Mutating an antibody against an Amphibacillus FeoA family protein

The target is a FeoA family protein from Amphibacillus, with this sequence: MKLPNCQRGKNFRIINLPHDQMLSIFSIASGSIIKVLAKQPFKGPVLLQINRRKVAIGYDIAKQIIVEEVVGFGLS

The starting antibody Fv, numbered sequentially along each chain, is: VH: EVQLVESGGGLVQPGGSLRLSCATSGYTFTDYTIHWMRQAPGKGLEWVAGIYPKDDEISHNQRFMDRFTISVDKSTSTAYMQMNSLRAEDTAVYYCARAYIGAGARGFQGLDVWGQGTLVTVSS VL: DIQMTQSPSSLSASVGDRVTITCRASQDIYNYLNWYQQKPGKAPKLLIYYADRLQSGVPSRFSGSGSGTDYTLTISSLQPEDFATYYCQQDSTAEWTFGQGTKVEIK

Structure prediction before any mutation:
Amino acid sequence: MKLPNCQRGKNFRIINLPHDQMLSIFSIASGSIIKVLAKQPFKGPVLLQINRRKVAIGYDIAKQIIVEEVVGFGLS
Amino acid sequence: EVQLVESGGGLVQPGGSLRLSCATSGYTFTDYTIHWMRQAPGKGLEWVAGIYPKDDEISHNQRFMDRFTISVDKSTSTAYMQMNSLRAEDTAVYYCARAYIGAGARGFQGLDVWGQGTLVTVSS
Amino acid sequence: DIQMTQSPSSLSASVGDRVTITCRASQDIYNYLNWYQQKPGKAPKLLIYYADRLQSGVPSRFSGSGSGTDYTLTISSLQPEDFATYYCQQDSTAEWTFGQGTKVEIK
Repeated sequence: MKLPNCQRGKNFRIINLPHDQMLSIFSIASGSIIKVLAKQPFKGPVLLQINRRKVAIGYDIAKQIIVEEVVGFGLS
Repeated sequence: EVQLVESGGGLVQPGGSLRLSCATSGYTFTDYTIHWMRQAPGKGLEWVAGIYPKDDEISHNQRFMDRFTISVDKSTSTAYMQMNSLRAEDTAVYYCARAYIGAGARGFQGLDVWGQGTLVTVSS
Repeated sequence: DIQMTQSPSSLSASVGDRVTITCRASQDIYNYLNWYQQKPGKAPKLLIYYADRLQSGVPSRFSGSGSGTDYTLTISSLQPEDFATYYCQQDSTAEWTFGQGTKVEIK
């Protein structure tokens, strides 16, 4: 699913993403585990948590990021 | 000069309908979202709904979405709110205001320009 | 939706006093919080956006701070023209909400 369509408060694994300097700077890559913290309406930014950092990703970049939800294990 | 001007308020009986208008000028209409707020006499502000004229995306306060509908006319740079099935508790001053939506990672920068408001009175 | 609770509901202060108004969200809003001033019979005026960013044309005696669920508007030296009601508002989700307001009266 595309990142802007993800539910707030859920964890996701990045499957595919565009080449972008800001994503590289924050070490956001395929396989990264992220949490969606907030989404502003009207194609506003998506706020992510990755490791200990909070990163706001603009809608134009976020819509190009494909993720899958991380569910059902690792509760320990 | 950026201006938003509400009109269409007035006295209406319970169960009636009104259409409010928000005429905008002095800026590029499709660069900002438009929002309706209301304020009952002596009470606080309440957000009703917002629309992005660029793509007609709408966000609603769920309390009103079955009775209040918002729209825009890009050719006249005007936003509208159709209010149906009005009740006494809908008596309020209704404001429109704009909010900037930035490109990229920037978010909203608040409701920076407001109209003067239009009074809606719902009374028998 | 996200509930916004302001404290106090009203206050009285003298010209020159430092005034603080707090706003508490029912969940984390990640600094997506705005402050408005409203004088009687007038539309609200934006003061602060994104928790701590001063709007153009707003006096520097106004400032915002906070994070998570707790946010504060500060007036460093209260002026006679600051008599007004102040509202916080969150825009972190699709449904925007205002606090109930704080009325500031000058002694």

Every structure and binding outcome here comes from computation rather than experiment.

Do heavy-chain G to T at position 107 and light-chain D to L at position 91 raise binding? They don't; predicted binding is about flat. L91 keeps the backbone hydrogen bond to target Q40 but cannot make aspartate's second one. T107 has no steady contact, and heavy-chain F108 loses its hold on target Q40 and P41. The contacts don't explain why these losses cost so little. The starting design remains the parent sequence.

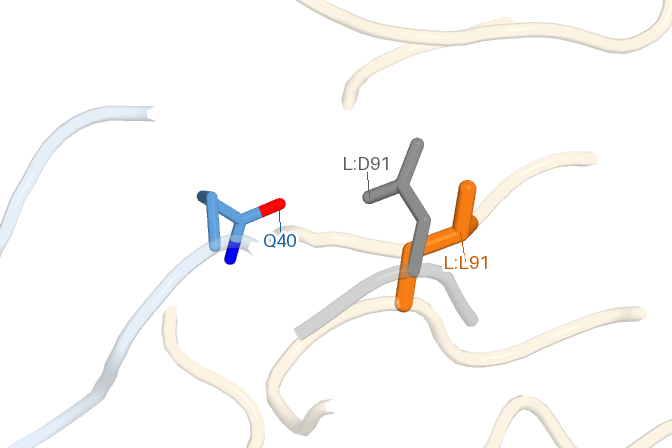
Light-chain D to L at position 91 beside target Q40, with the old side chain gray, the new one orange and target residues blue. These views use one predicted model apiece and draw its polar contacts as dashes; the text counts only contacts that most of the models share.

Do heavy-chain F to N at position 108 and light-chain T to D at position 93 make a better binder? Yes, a better one is predicted. N108 keeps the backbone hydrogen bond to target Q40 but gives up the ring's packing against Q40, P41 and F42. D93, like threonine, only grazes target R8, K39 and P41. Its negative charge may suit that basic patch, but no new contact explains the gain. Both mutations enter the parent sequence.

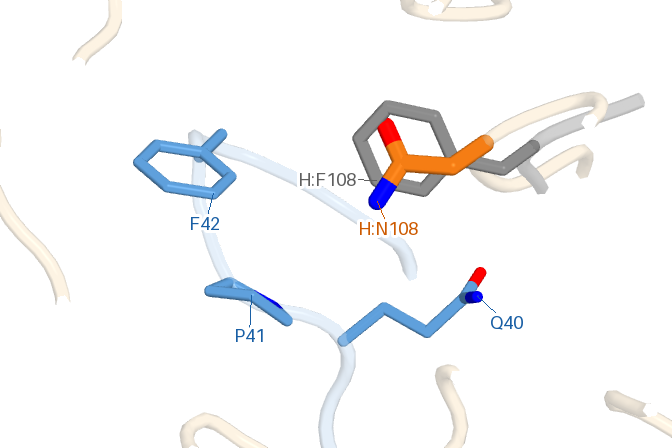
Heavy-chain F to N at position 108, with target Q40, P41 and F42.

How do heavy-chain G to N at position 50 and Y to Q at position 52 affect complex formation? It is predicted to be strongly disfavoured, with no reliable bound arrangement. In the parent sequence, Y52 lies against target F42 and G50 sits at its edge. Removing an aromatic partner while adding polar bulk may spoil the seat for that hydrophobic ring.

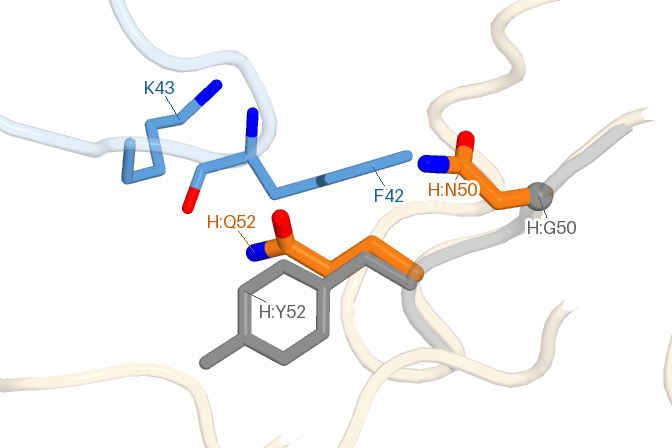
Heavy-chain Y to Q at position 52 and G to N at position 50, overlaid on the parent pose near target F42 and K43.

Does binding rise with heavy-chain A to L at position 105 and N to Y at 108, plus light-chain Y to F at 32 and S to A at 92? It doesn't; predicted binding falls sharply, and the placement becomes uncertain. The light-chain mutations strip two hydroxyls, including the one through which S92 bonds to target R8. The heavy-chain mutations add bulk beside target A56 and Q40. Either could hurt.

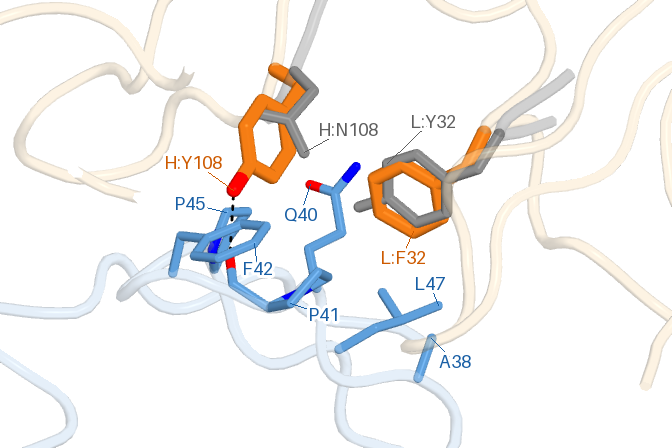
Heavy-chain N to Y at position 108 and light-chain Y to F at position 32, around target A38, Q40, P41 and F42.

Is the binder better with heavy-chain E to D at position 57 and I to F at 101, plus light-chain S to K at 92 and A to S at 94? Yes, it is predicted to be. F101 packs against target P41 and F42, where isoleucine only brushed F42. K92 trades a hydrogen bond to target R8 for one to the L37 backbone and packing on A38, though its positive charge sits near R8. Light-chain D93 now reaches target R8 and the K39 backbone, and light-chain W96 meets P41, while S94 stays peripheral.

These gains apparently outweigh the losses. The shorter D57 still touches target F42 but drops its hydrogen bond there and its salt bridge to K43, and light-chain D28, Y30 and D91 also shed contacts. All four mutations are carried forward, sharing the credit.

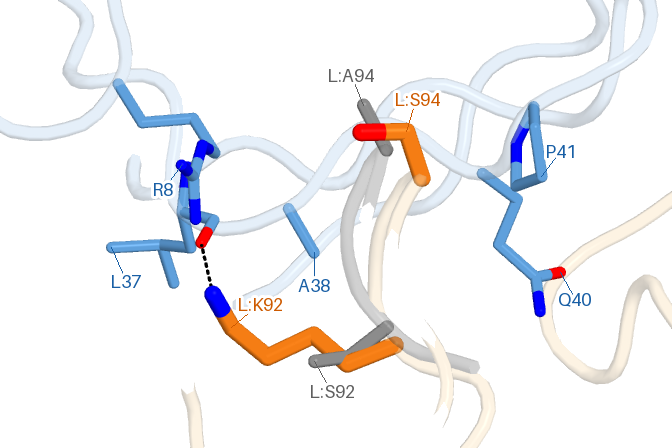
Light-chain S to K at position 92 and A to S at position 94, near target R8, L37, A38 and P41.

What do heavy-chain D to S at position 55 and light-chain Y to M at position 30 do to complex formation? It is predicted to be strongly disfavoured. Neutral serine loses the salt bridge to target K43. Methionine keeps the packing on target L47 and K54 but not L37, and light-chain D91 and K92 lose hydrogen bonds involving backbone atoms. New contacts, including a salt bridge from light-chain D28 to target K54, apparently fail to compensate.

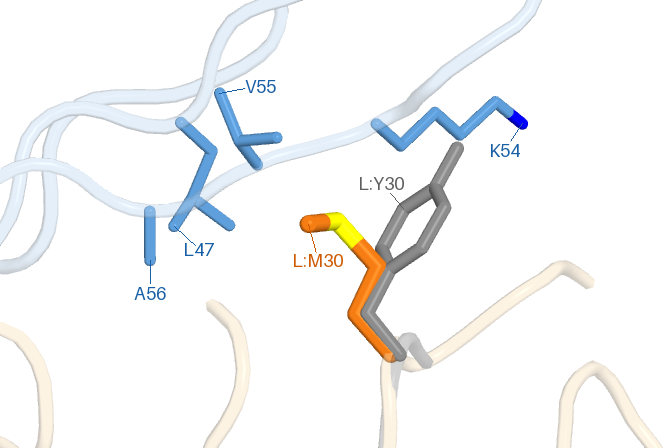
Light-chain Y to M at position 30 near target L47 and K54, with the parent overlaid on the new pose.

Do heavy-chain I to M at position 34 and light-chain Y to R at position 32 raise binding? They do, in the prediction. Tyrosine only packed against target Q40, whereas arginine, a long hydrogen-bond donor, both packs and bonds there. Light-chain D91 regains its second bond to Q40, and heavy-chain F101 now touches it too. Position 34 has no steady target contact either way, so R32 is the likelier cause, though it is not tested alone. Both join the parent sequence.

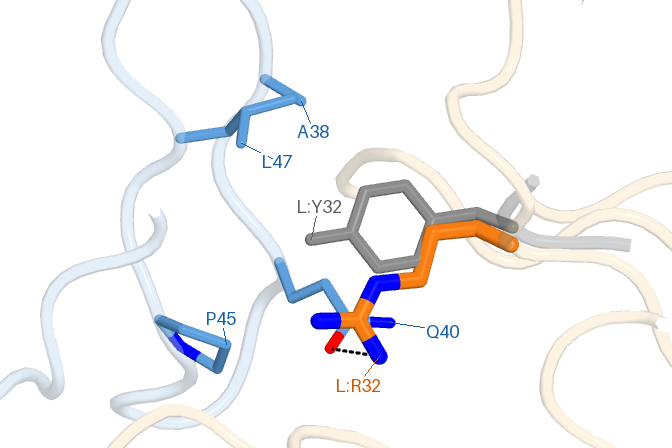
Light-chain Y to R at position 32, with target A38, Q40, P45 and L47.

Do heavy-chain G to A at position 50, S to T at 59 and A to D at 105, with light-chain D to N at 93, make a better binder? No, a much worse one is predicted. Neutral N93 keeps hydrogen bonds to target R8 and K39 but loses the salt bridge that D93 makes with R8 in the parent sequence. D105 puts a charge against nonpolar target A56. A50 and T59 both touch target F42, but heavy-chain H35 no longer does, which suggests crowding.

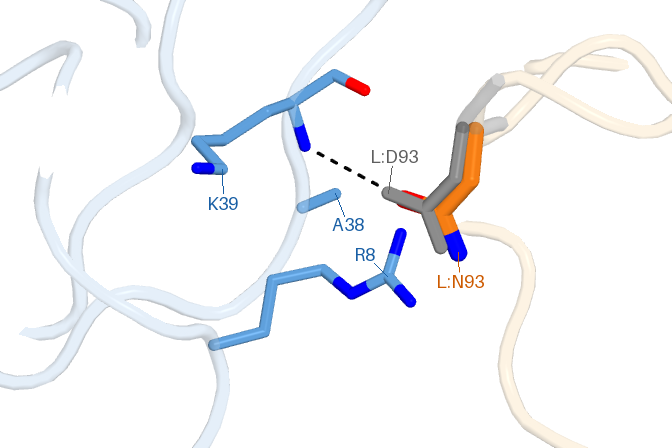
Light-chain D to N at position 93, with target R8, A38 and K39.

How does complex formation respond to heavy-chain S to F at position 59 and light-chain R to M at position 32? It is predicted to be heavily disfavoured, and no trustworthy pose emerges. Methionine cannot replace arginine's hydrogen bond to target Q40, and phenylalanine may not fit where serine already meets target F42.

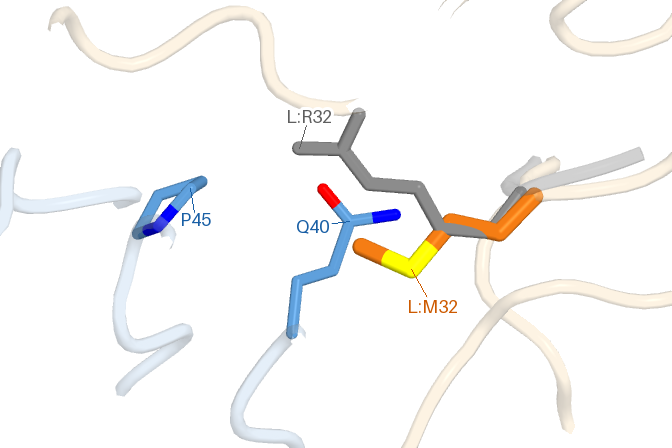
Light-chain R to M at position 32, near target Q40 and P45.

Is binding raised by heavy-chain D to N at position 57 and A to R at 105, plus light-chain R to S at 32 and K to N at 92? It isn't; predicted binding drops steeply, without a dependable pose. The shorter light-chain residues may fall short of target Q40, L37 and A38. N57 removes a charge beside target F42, and R105 adds charge and bulk at target A56.

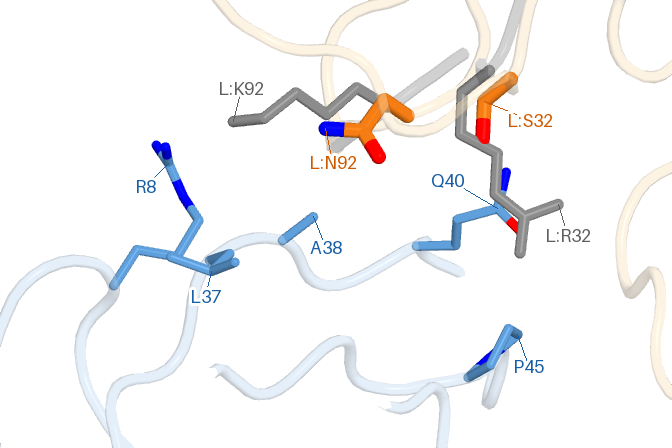
Light-chain K to N at position 92 and R to S at position 32, overlaid on the parent pose near target R8, L37, A38 and Q40.

Do heavy-chain S to T at position 59 and N to E at position 108 improve the binder? No, it is predicted to be far worse, with its placement unresolved. Threonine adds a branch beside target F42, and glutamate brings a charge near target Q40. Since position 108 bonds through backbone, the old contacts don't readily explain so large a fall.

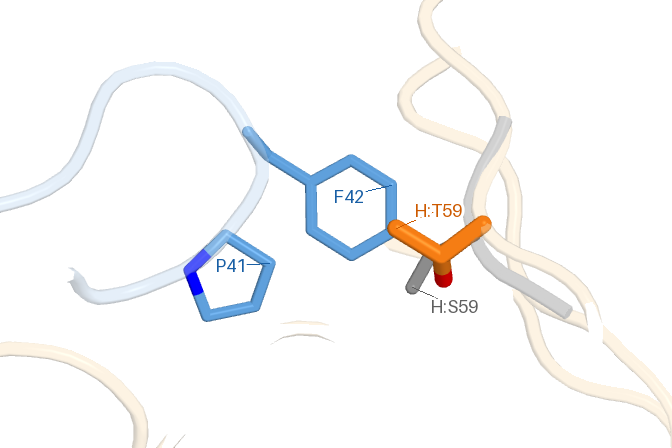
Heavy-chain S to T at position 59, beside target P41 and F42.

What happens to complex formation with heavy-chain G to P at position 104 and N to S at 108, plus light-chain R to G at 32 and D to N at 93? It is predicted to be strongly disfavoured, and no convincing complex results. The side chains that bond to target Q40 from position 32 and pair with target R8 from position 93 are both replaced. Proline may also distort the heavy-chain loop that skims target P45 and G58.

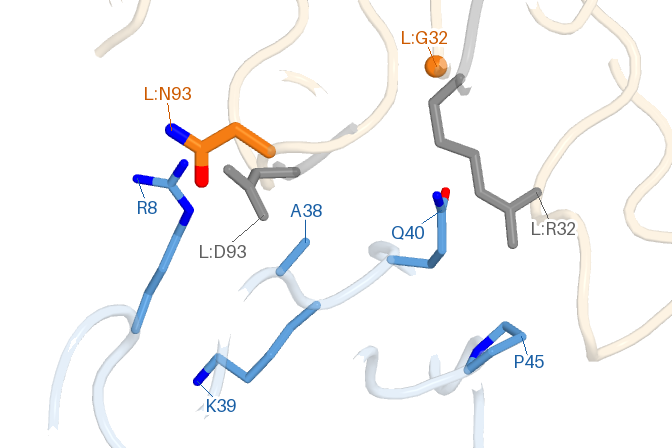
Light-chain D to N at position 93 and R to G at position 32, near target R8, K39 and Q40.

Does binding rise with heavy-chain G to S at position 50, Y to I at 52, D to T at 55 and G to L at 104? It doesn't; predicted binding is far lower and the pose unreliable. These mutations remove an aromatic partner of target F42 and the acid paired with target K43, and both glycines gain side chains where space may be scarce.

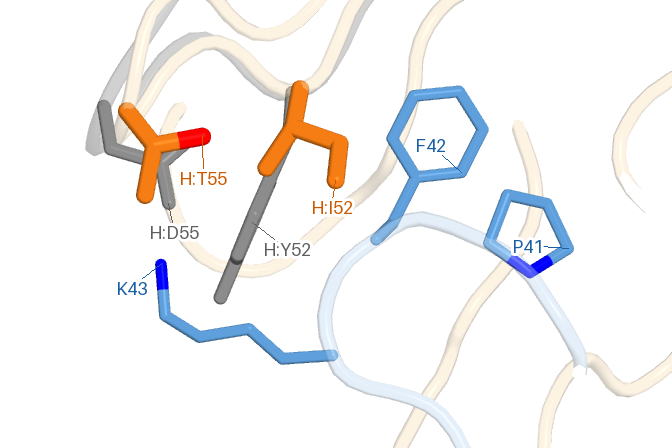
Heavy-chain Y to I at position 52 and D to T at position 55, overlaid on the parent pose near target F42 and K43.

Do heavy-chain A to Y at position 105 and light-chain D to T at position 91 make a better binder? No, the prediction is much worse. Y105 still touches target A56, but T91 keeps only the backbone bond to target Q40. Light-chain R32 loses its Q40 bond too, and heavy-chain F101 leaves target Q40 and P41 while gaining K43. Losing D91 costs little in the first step, so the cause may be tyrosine's bulk, or a new role for D91 in positioning R32.

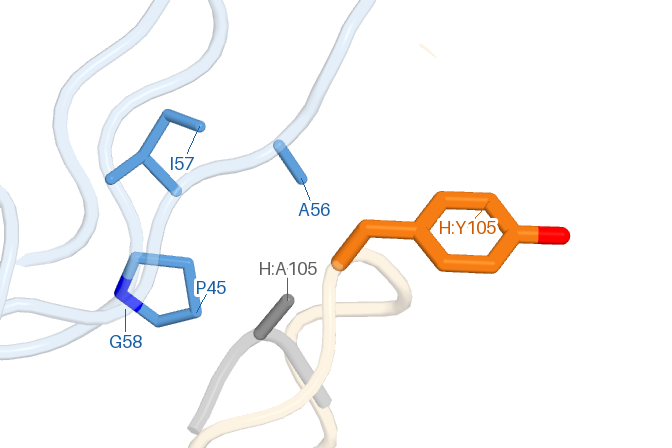
Heavy-chain A to Y at position 105, with target P45, A56, I57 and G58.

How do heavy-chain A to K at position 103 and N to F at position 108 affect complex formation? It is predicted to be strongly disfavoured. F108 recovers its original packing on target Q40, P41 and F42, but heavy-chain F101 loses Q40 and P41, so the two rings may compete for one surface. K103 makes no steady contact, though an indirect effect remains possible.

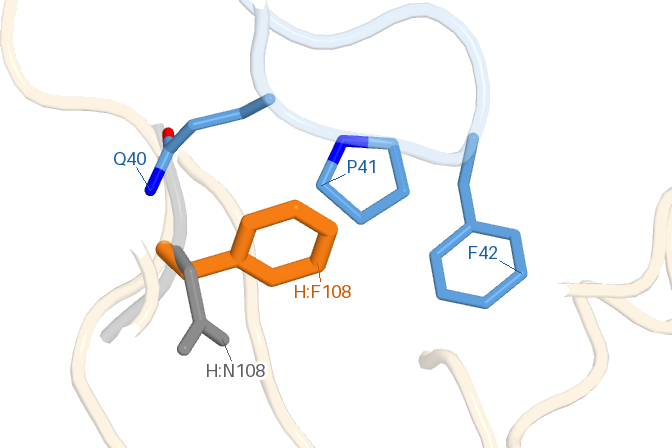
Heavy-chain N to F at position 108, with target Q40, P41 and F42.

The best design carries the mutations from the second, fifth and seventh steps. It is predicted to bind far better than the start, with moderate confidence in its interface. Its sequence is: VH: EVQLVESGGGLVQPGGSLRLSCATSGYTFTDYTMHWMRQAPGKGLEWVAGIYPKDDDISHNQRFMDRFTISVDKSTSTAYMQMNSLRAEDTAVYYCARAYFGAGARGNQGLDVWGQGTLVTVSS VL: DIQMTQSPSSLSASVGDRVTITCRASQDIYNRLNWYQQKPGKAPKLLIYYADRLQSGVPSRFSGSGSGTDYTLTISSLQPEDFATYYCQQDKDSEWTFGQGTKVEIK

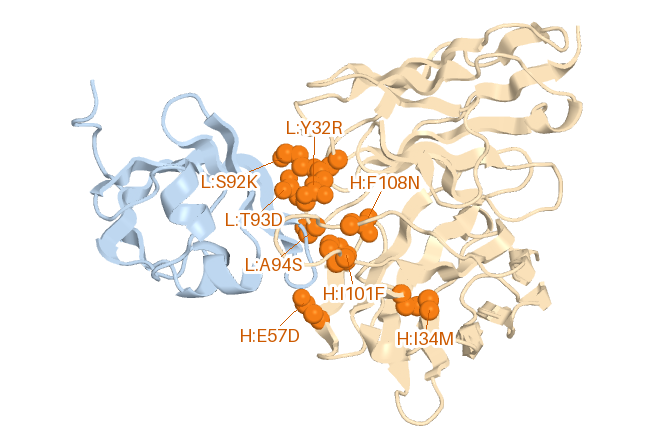
The whole final complex, with the target pale blue, the binder pale orange and side chains that differ from the start as orange spheres.

The predictions favour a binder that wraps the target's Q40 to K43 stretch. Target P41 and F42 suit aromatic partners: heavy-chain Y52 and F101 and light-chain W96, with heavy-chain T33, H35, D57 and S59 completing the seat for F42. Target Q40 suits hydrogen bonds from light-chain R32 and D91 and heavy-chain N108. Acids at heavy-chain 55 and light-chain 93 pair with target K43 and R8, while light-chain Y30 and K92 cover the strand surface around target L37, A38 and L47.

Although mutations are only tested in groups, the predictions argue against neutralising those two acids, replacing light-chain R32 or heavy-chain Y52, enlarging heavy-chain positions 50, 59, 104 or 105, and putting a second ring at heavy-chain 108 alongside F101.